Scientist: The target is threonine-phosphate decarboxylase from Eubacteriales, possibly just one domain, and the site is a set of strands with their neighbouring loops. The binder is an antibody Fv.

Target: MKILGKQPSREKCAESGWFATDYLLDAPIDKAFILSLRPLGSFVYLDMLKEPFFKIENDYYMIKGVQGKDYFRIAVHGKHEDELQRLEEFLYSGQKKE

Starting Fv: VH: QVQLQESGPGLVKPSETLSLTCTVSGFSVSFDILHWVRQAPGKGLEWLGVIPSDLGTDYNTPFTSRLTISVDTSKNQFSLKLSSVTAADTAVYYCARMEDYAIDHWGQGTLVTVSS VL: EIVLTQSPDFQSVTPKEKVTITCRASQSVSNRLHWYQQKPDQSPKLLIKHANELASGIPSRFSGSGSGTDFTLTINSLEAEDAATYYCQQLYSATLTFGQGTKLEIK

Computed backbone of the complex, before any changes:
């Protein structure tokens, strides 16, 4: 599973200073990908739903998505863009040649 | 400060549609998992449904034909519509936030009475 | 649907007593069992999450135990303010359910 690109999310965050970015994938999100995110923060995975939902939160950002979709979303406060960069490095370092 | 506040008509006629809005503050409906729960007078808690994101909903089985839960991210609001109501739908209605698999914040509740 | 059956439905209790409330699930819910307190004319309040984790701001006289199908809420030294209805709740399957409730009153 490989990140193809990113784009600003159309969803507006209600809290001031938060921005959301959508990350596009080459394949549908699977359970293995979702579980790989668990170390990043407080982890919620509603795997019982018809379209399973996941969310990971910490003091800097929130990651959310739906299993089976080809993108996920990260929301971050603008003052924590360095933590977003660290998260992106983690996500890209987890990608392997296929 | 996480806050949830239910609003809507307190009286609804039989066969009409019950419509409620939950206005939230201290968090975004985009970030959090929201539920509707109701409680008939003197009775227990009954789960109606969940909206974990703007992408979809999940409803308790008895309500699947009558219930719509939706979100308006621009207004930071989340709504319930229950069609074809009867006296059995008289209850206090709560909106609630789920955190870490548990419902940690509840609105104050609003009583909706179904009566002619 | 997973049915949660609480026992007892009602109990009249004396302050400073140890009180035990049980919740039995119709099938295993692992540790995905939570407890709520609801005082008269108030919204429910989270007491215990994940069977045994005390929620923030909840007094240490409350505790929870169990896994699978059998769960217990314990109030170790009952105080008058603990008069309320107590509910267990699960979200292990697609349908979130609550127990029928246990009402505690002070003698």
């Amino acid at each position: 599973m490989k990140i193809l690109g990113k784009q600003p999310s159309r969803e507006k965050c209600a809290e001031s200073g938060w921005f959301a970015t959508d990350y596009l994938l080459d394949a549908p999100i699977d359970k293995a990908f979702i579980l790989s995110l668990r170390p990043l923060g407080s982890f919620v995975y509603l795997d019982m739903l018809k379209e399973p939902f996941f969310k990971i939160e910490n003091d800097y950002y929130m990651i959310k998505g739906v299993q089976g979709k080809d993108y996920f979303r990260i929301a971050v406060h603008g003052k924590h863009e360095d933590e977003l960069q660290r998260l992106e490095e983690f996500l890209y370092s987890g990608q392997k040649k296929e | 400060q996480v806050q949830l506040q239910e609003s809507g008509p307190g009286l609804v006629k039989p066969s009409e549609t019950l419509s409620l809005t939950c206005t939230v503050s201290g968090f975004s409906v985009s970030f959090d998992i929201l539920h509707w729960v109701r409680q008939a007078p003197g009775k227990g808690l009954e789960w109606l449904g969940v909206i974990p994101s703007d992408l979809g909903t999940d409803y308790n089985t008895p309500f699947t034909s009558r219930l719509t839960i939706s979100v308006d991210t621009s207004k930071n609001q989340f709504s319930l519509k229950l069609s074809s109501v009867t006296a059995a739908d008289t209850a206090v209605y709560y909106c609630a936030r789920m955190e870490d698999y548990a419902i940690d914040h509840w609105g104050q509740g609003t009583l909706v009475t179904v009566s002619s | 649907e997973i049915v949660l059956t609480q026992s007892p439905d009602f109990q009249s209790v004396t302050p400073k007593e140890k009180v035990t409330i049980t919740c039995r699930a119709s099938q295993s819910v692992s540790n995905r069992l939570h407890w709520y307190q609801q005082k008269p004319d108030q919204s429910p309040k989270l007491l215990i999450k994940h069977a045994n984790e005390l929620a923030s701001g909840i007094p240490s006289r409350f505790s929870g135990s169990g896994s699978g199908t059998d769960f217990t809420l314990t109030i170790n030294s009952l105080e008058a303010e603990d008069a309320a209805t107590y509910y267990c709740q699960q979200l292990y399957s697609a349908t979130l359910t609550f127990g029928q409730g246990t009402k505690l009153e002070i003698k």

Colleague: Every structure and outcome here is computed, not measured. Numbering is sequential along each chain, and residues without a heavy-chain or light-chain label are the target's. Each variant is compared with the template, the best design so far, which changes only when a variant scores above it.

Scientist: What does heavy-chain Asp100→Ser do?

Colleague: This CDR-H3 aspartate only grazes Val44. The replacement is predicted to be harmless. Serine makes no lasting contact, so the position probably contributes little.

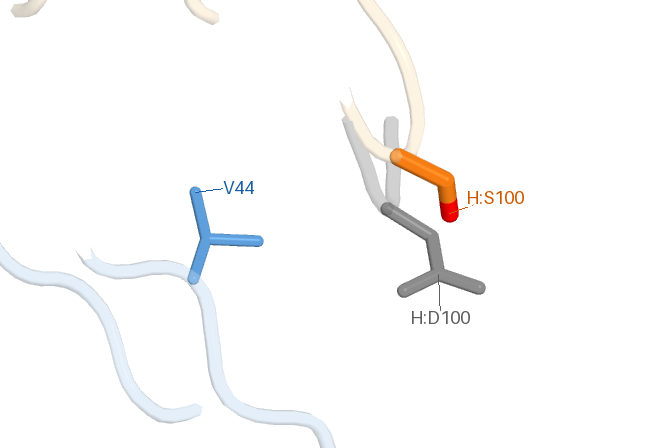
Heavy-chain Asp100→Ser near Val44, with the old side chain gray, the new one orange and the target blue. Each close-up shows one of several predicted models, with close polar atoms joined by dashes; a bond that most other predictions lack is treated as absent in the text.

Scientist: And heavy-chain Asp58→Leu?

Colleague: The aspartate, in CDR-H2, rests against Leu49. Predicted affinity falls. The variant has no reliably modelled placement, so a preference for polarity beside Lys50 is only a guess.

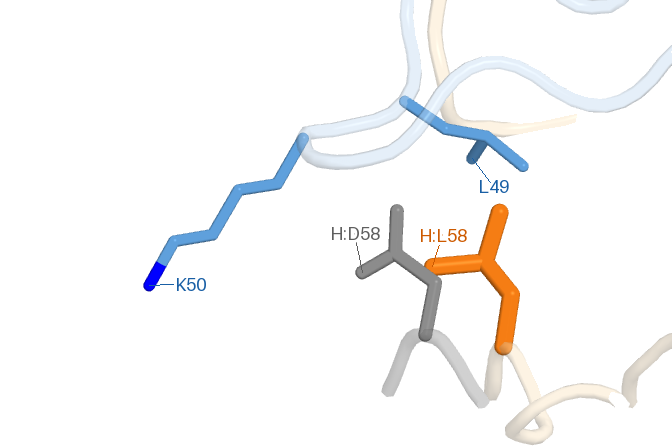
Heavy-chain Asp58→Leu with target Leu49 and Lys50.

Scientist: What about heavy-chain Tyr101→Pro?

Colleague: This CDR-H3 tyrosine lies along Val44, Tyr45 and Leu46, hydrogen-bonding to the Tyr45 backbone. The variant scores about level with the template. Proline keeps only Leu46, but new light-chain contacts with Leu49 and Lys50 may compensate.

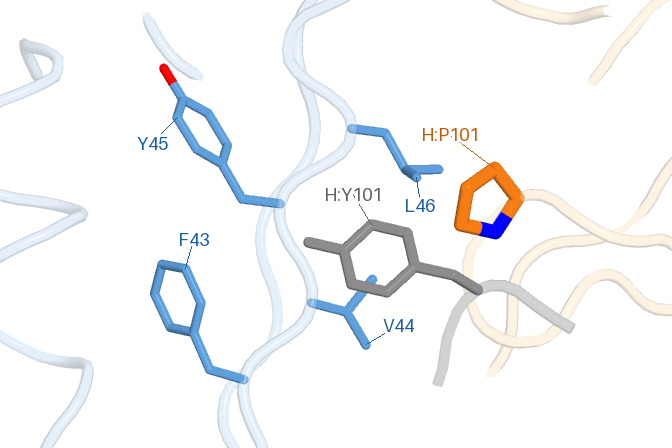
Heavy-chain Tyr101→Pro along target Phe43 to Leu46.

Scientist: Take heavy-chain Phe31→Trp/light-chain Leu91→Phe.

Colleague: The CDR-H1 phenylalanine touches Trp18, Met62 and Ala75, with a backbone hydrogen bond to Lys55; the CDR-L3 leucine meets Met48. Predicted affinity rises, and both replacements enter the template. Tryptophan's larger ring spreads over Met62 to Lys64 and Arg73 to Ala75 and hydrogen-bonds to Glu11, while the new phenylalanine just brushes Met48. Broader packing may help, but neither replacement is isolated.

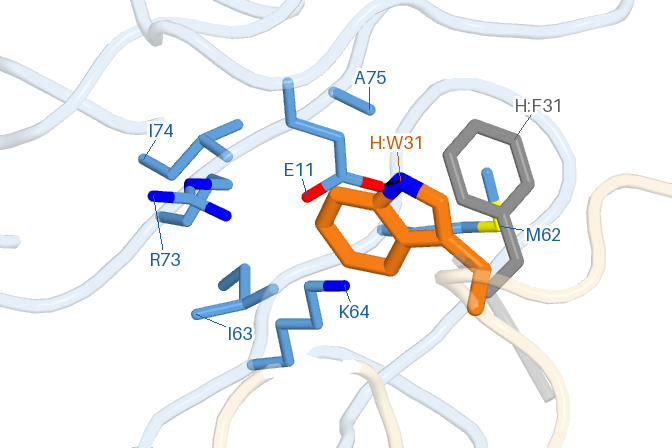
Heavy-chain Phe31→Trp among target Glu11, Met62, Lys64, Arg73 and Ala75.

Scientist: How does heavy-chain Trp31→Phe/Leu55→Ile fare?

Colleague: The tryptophan covers that patch, and the CDR-H2 leucine lies on Lys64, Gly65 and Val66. Predicted affinity hardly moves. Phenylalanine resumes its earlier contacts and isoleucine keeps Val66. Either tryptophan is dispensable, or new hydrogen bonds elsewhere offset its removal.

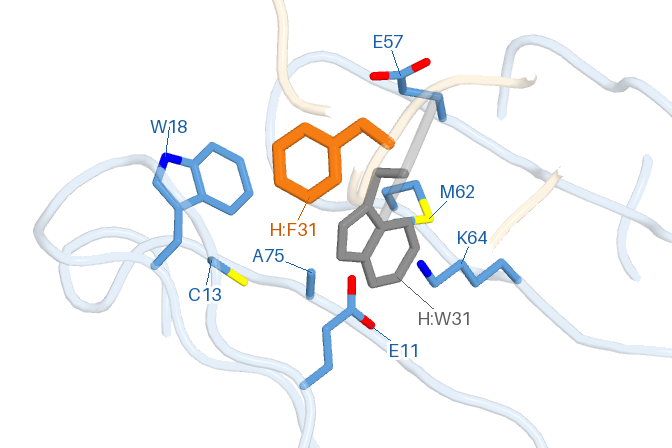
Heavy-chain Trp31→Phe with target Glu11, Trp18, Met62 and Ala75.

Scientist: And heavy-chain Leu55→Asp/Tyr101→Phe?

Colleague: The leucine spans Lys64 to Val66, the tyrosine Val44 to Leu46. This pair is expected to hurt. Aspartate trades packing for a hydrogen bond to Tyr71, while phenylalanine touches Tyr45, Leu46 and Met48 without the backbone bond. Since proline also lacks that bond and is tolerated, putting charge in place of leucine is the likelier cause.

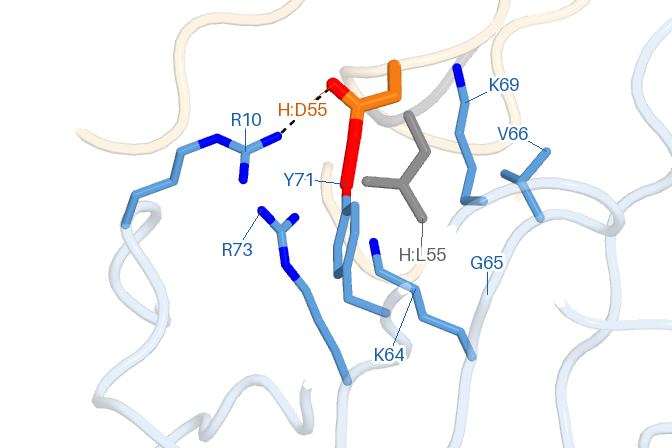
Heavy-chain Leu55→Asp near target Lys64, Val66 and Tyr71.

Scientist: What happens with heavy-chain Gly56→Val?

Colleague: This CDR-H2 glycine has no consistent partner. The variant scores much like the template. Valine reaches Glu51, Phe53 and Val66, so added contact alone is apparently not enough.

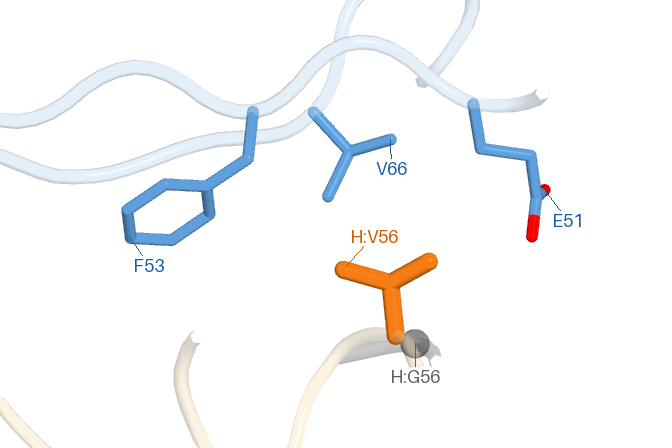
Heavy-chain Gly56→Val with target Glu51, Phe53 and Val66.

Scientist: Consider heavy-chain Trp31→Asp/Met98→Lys.

Colleague: The tryptophan occupies the patch around Met62, and the CDR-H3 methionine touches Leu46. The predicted loss is large. No dependable arrangement emerges; charges probably suit these largely nonpolar contacts poorly, though either replacement could be responsible.

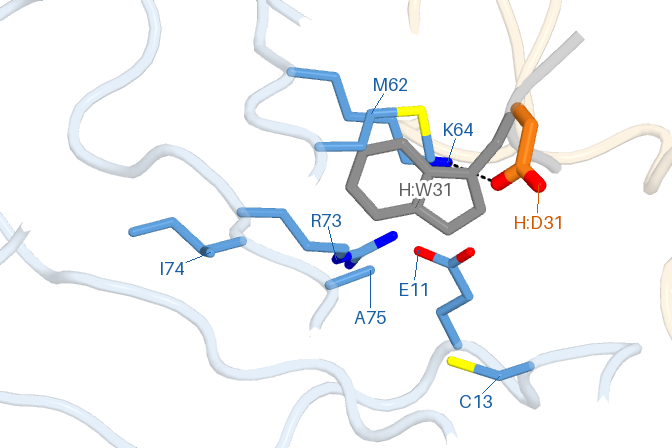
Heavy-chain Trp31→Asp near target Glu11, Met62, Lys64 and Ala75.

Scientist: What about heavy-chain Pro52→Ala?

Colleague: The CDR-H2 proline sits against Phe53. This variant scores above the template and replaces it. Alanine keeps that contact, while heavy-chain Asp32 gains a salt bridge to Lys55 and heavy-chain Trp31 exchanges Glu11 and Ile63 for Trp18. Removing the rigid ring may let the loops settle more comfortably.

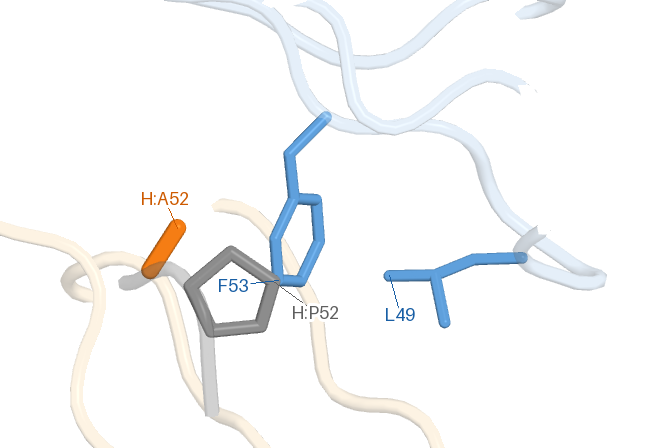
Heavy-chain Pro52→Ala beside target Leu49 and Phe53.

Scientist: And heavy-chain Tyr59→Phe/light-chain Tyr92→Leu?

Colleague: The first tyrosine, in CDR-H2, makes a backbone hydrogen bond to Lys50; the second, in CDR-L3, skims Met48. Predicted affinity falls sharply. Leucine still skims Met48, but phenylalanine loses contact, and heavy-chain Asp58 loses its bond to the Glu51 backbone. The hold on that loop seems to loosen, though the contacts hardly explain so large a drop.

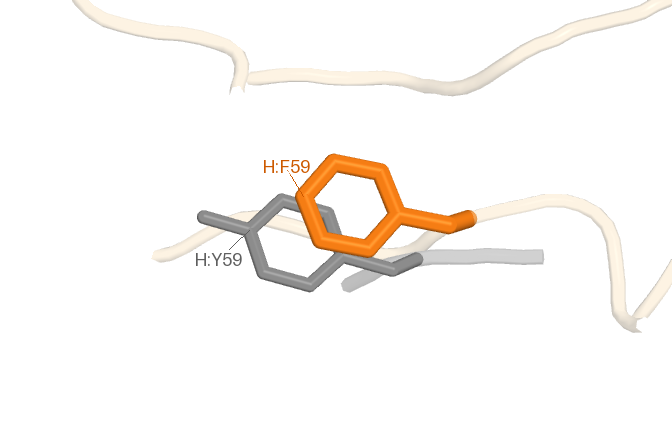
Heavy-chain Tyr59→Phe, with no target residue near enough to draw.

Scientist: How about heavy-chain Gly56→Ile/light-chain Ser93→Asp?

Colleague: The glycine now grazes Phe53, and the CDR-L3 serine scarcely reaches Met48. The pair is predicted to be harmless. Isoleucine leans on Glu51, apparently adding little, and aspartate stays peripheral.

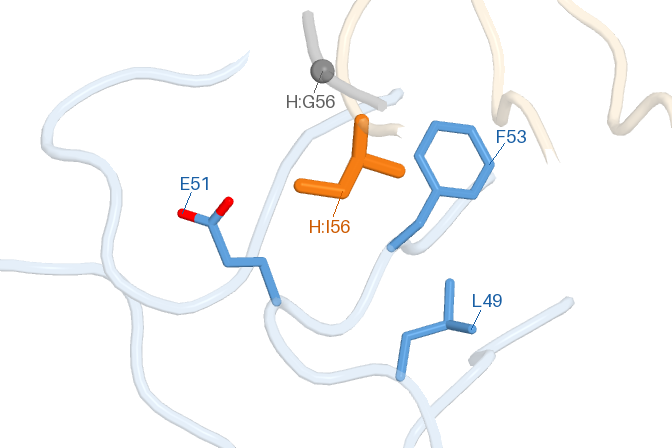
Heavy-chain Gly56→Ile near target Leu49, Glu51 and Phe53.

Scientist: Take heavy-chain Gly56→Val/Asp58→Gln.

Colleague: The glycine offers little, but the aspartate now touches Leu49, forms a salt bridge with Lys50 and bonds to the Lys50 and Glu51 backbones. The result is a predicted gain, and both replacements join the template. Valine meets Glu51 and Val66; glutamine gives up the salt bridge but keeps Leu49 and the Lys50 backbone bond. Unlike leucine, its side chain can hydrogen-bond, which may matter. Valine alone is neutral on an earlier template, suggesting that glutamine or the combination helps.

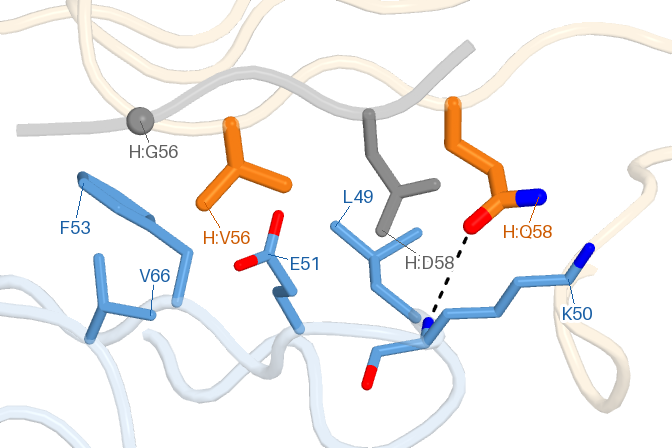
Heavy-chain Gly56→Val/Asp58→Gln with target Leu49, Lys50, Glu51, Phe53 and Val66.

Scientist: What does heavy-chain Ser53→Tyr/light-chain Arg32→Lys do?

Colleague: The CDR-H2 serine touches Phe53 and hydrogen-bonds to Lys64, and the CDR-L1 arginine forms a salt bridge with Asp47. The variant scores far below the template. Tyrosine contacts Phe53, Lys55 and Lys64 without the hydrogen bond, and lysine hardly reaches Asp47. That bridge also disappears harmlessly with heavy-chain Asp100→Ser, so the bulky tyrosine is the likelier culprit.

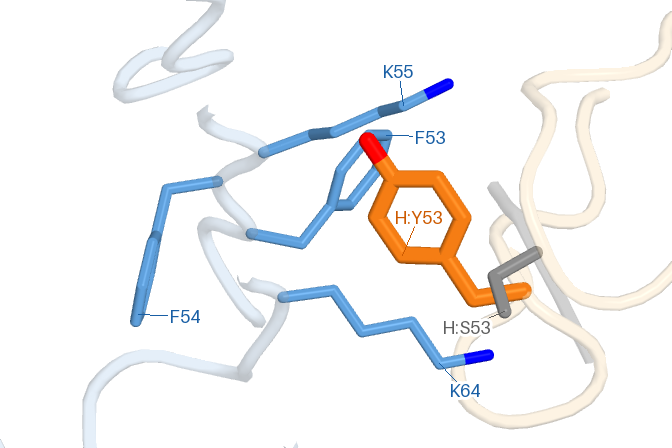
Heavy-chain Ser53→Tyr beside target Phe53, Lys55 and Lys64.

Scientist: And heavy-chain Asp100→Glu?

Colleague: The aspartate lightly touches Val44. Predicted affinity is about unchanged. The longer glutamate merely brushes Ser42 and Val44, consistent with a position at the rim.

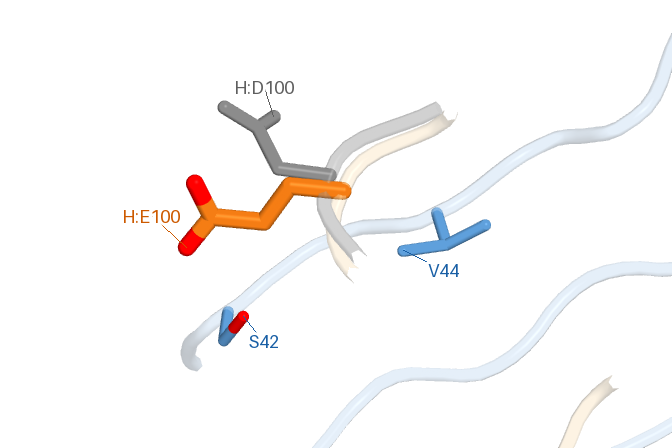
Heavy-chain Asp100→Glu near target Ser42 and Val44.

Scientist: What about heavy-chain Asp54→Tyr?

Colleague: This CDR-H2 aspartate sits near Glu11, another negative charge. The replacement is expected neither to help nor to hurt. Tyrosine hydrogen-bonds to Glu11 and Arg73, but heavy-chain Ser30 loses its own bond to Glu11, perhaps cancelling the benefit.

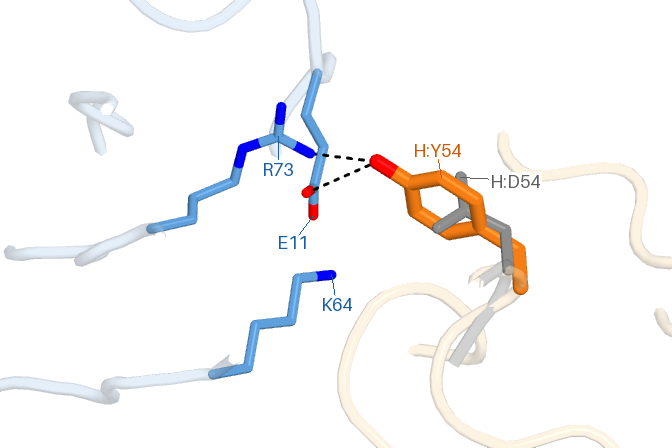
Heavy-chain Asp54→Tyr with target Glu11, Lys64 and Arg73.

Scientist: Which design comes out best?

Colleague: The one carrying heavy-chain Phe31→Trp/Pro52→Ala/Gly56→Val/Asp58→Gln and light-chain Leu91→Phe. It scores far above the start, with a confidently predicted interface.

Final Fv: VH: QVQLQESGPGLVKPSETLSLTCTVSGFSVSWDILHWVRQAPGKGLEWLGVIASDLVTQYNTPFTSRLTISVDTSKNQFSLKLSSVTAADTAVYYCARMEDYAIDHWGQGTLVTVSS VL: EIVLTQSPDFQSVTPKEKVTITCRASQSVSNRLHWYQQKPDQSPKLLIKHANELASGIPSRFSGSGSGTDFTLTINSLEAEDAATYYCQQFYSATLTFGQGTKLEIK

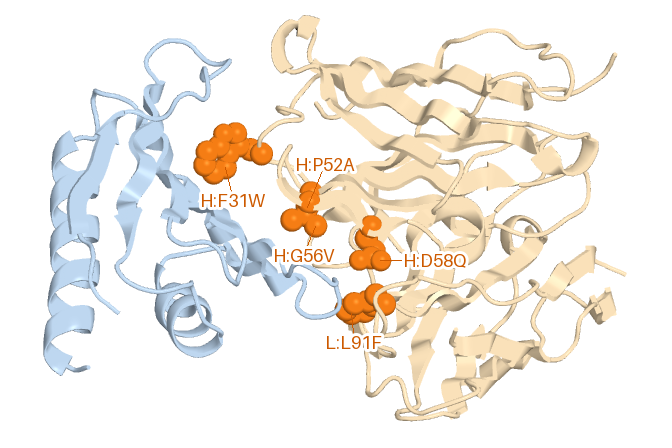
The final complex, target pale blue and binder pale orange, with changed side chains as orange spheres.

Scientist: So what does this target want from a binder?

Colleague: The predictions favor an interface carried mostly by the heavy chain. On that chain, they favor an aromatic at 31 against Met62 and Ala75, alanine at 52 and probably a small polar residue at 53 beside the target's Phe53, aliphatic side chains at 55 and perhaps 56 on Val66, and a hydrogen-bonding residue at 58 by Lys50. Heavy-chain Asp32 and light-chain Arg32 pair with Lys55 and Asp47, while heavy-chain positions 54, 100 and 101 tolerate some change.

They disfavor leucine at heavy-chain 58. On evidence from pairs only, they also argue against charge at heavy-chain 31, 55 or 98, bulk at heavy-chain 53, and replacing heavy-chain Tyr59 and light-chain Tyr92 together.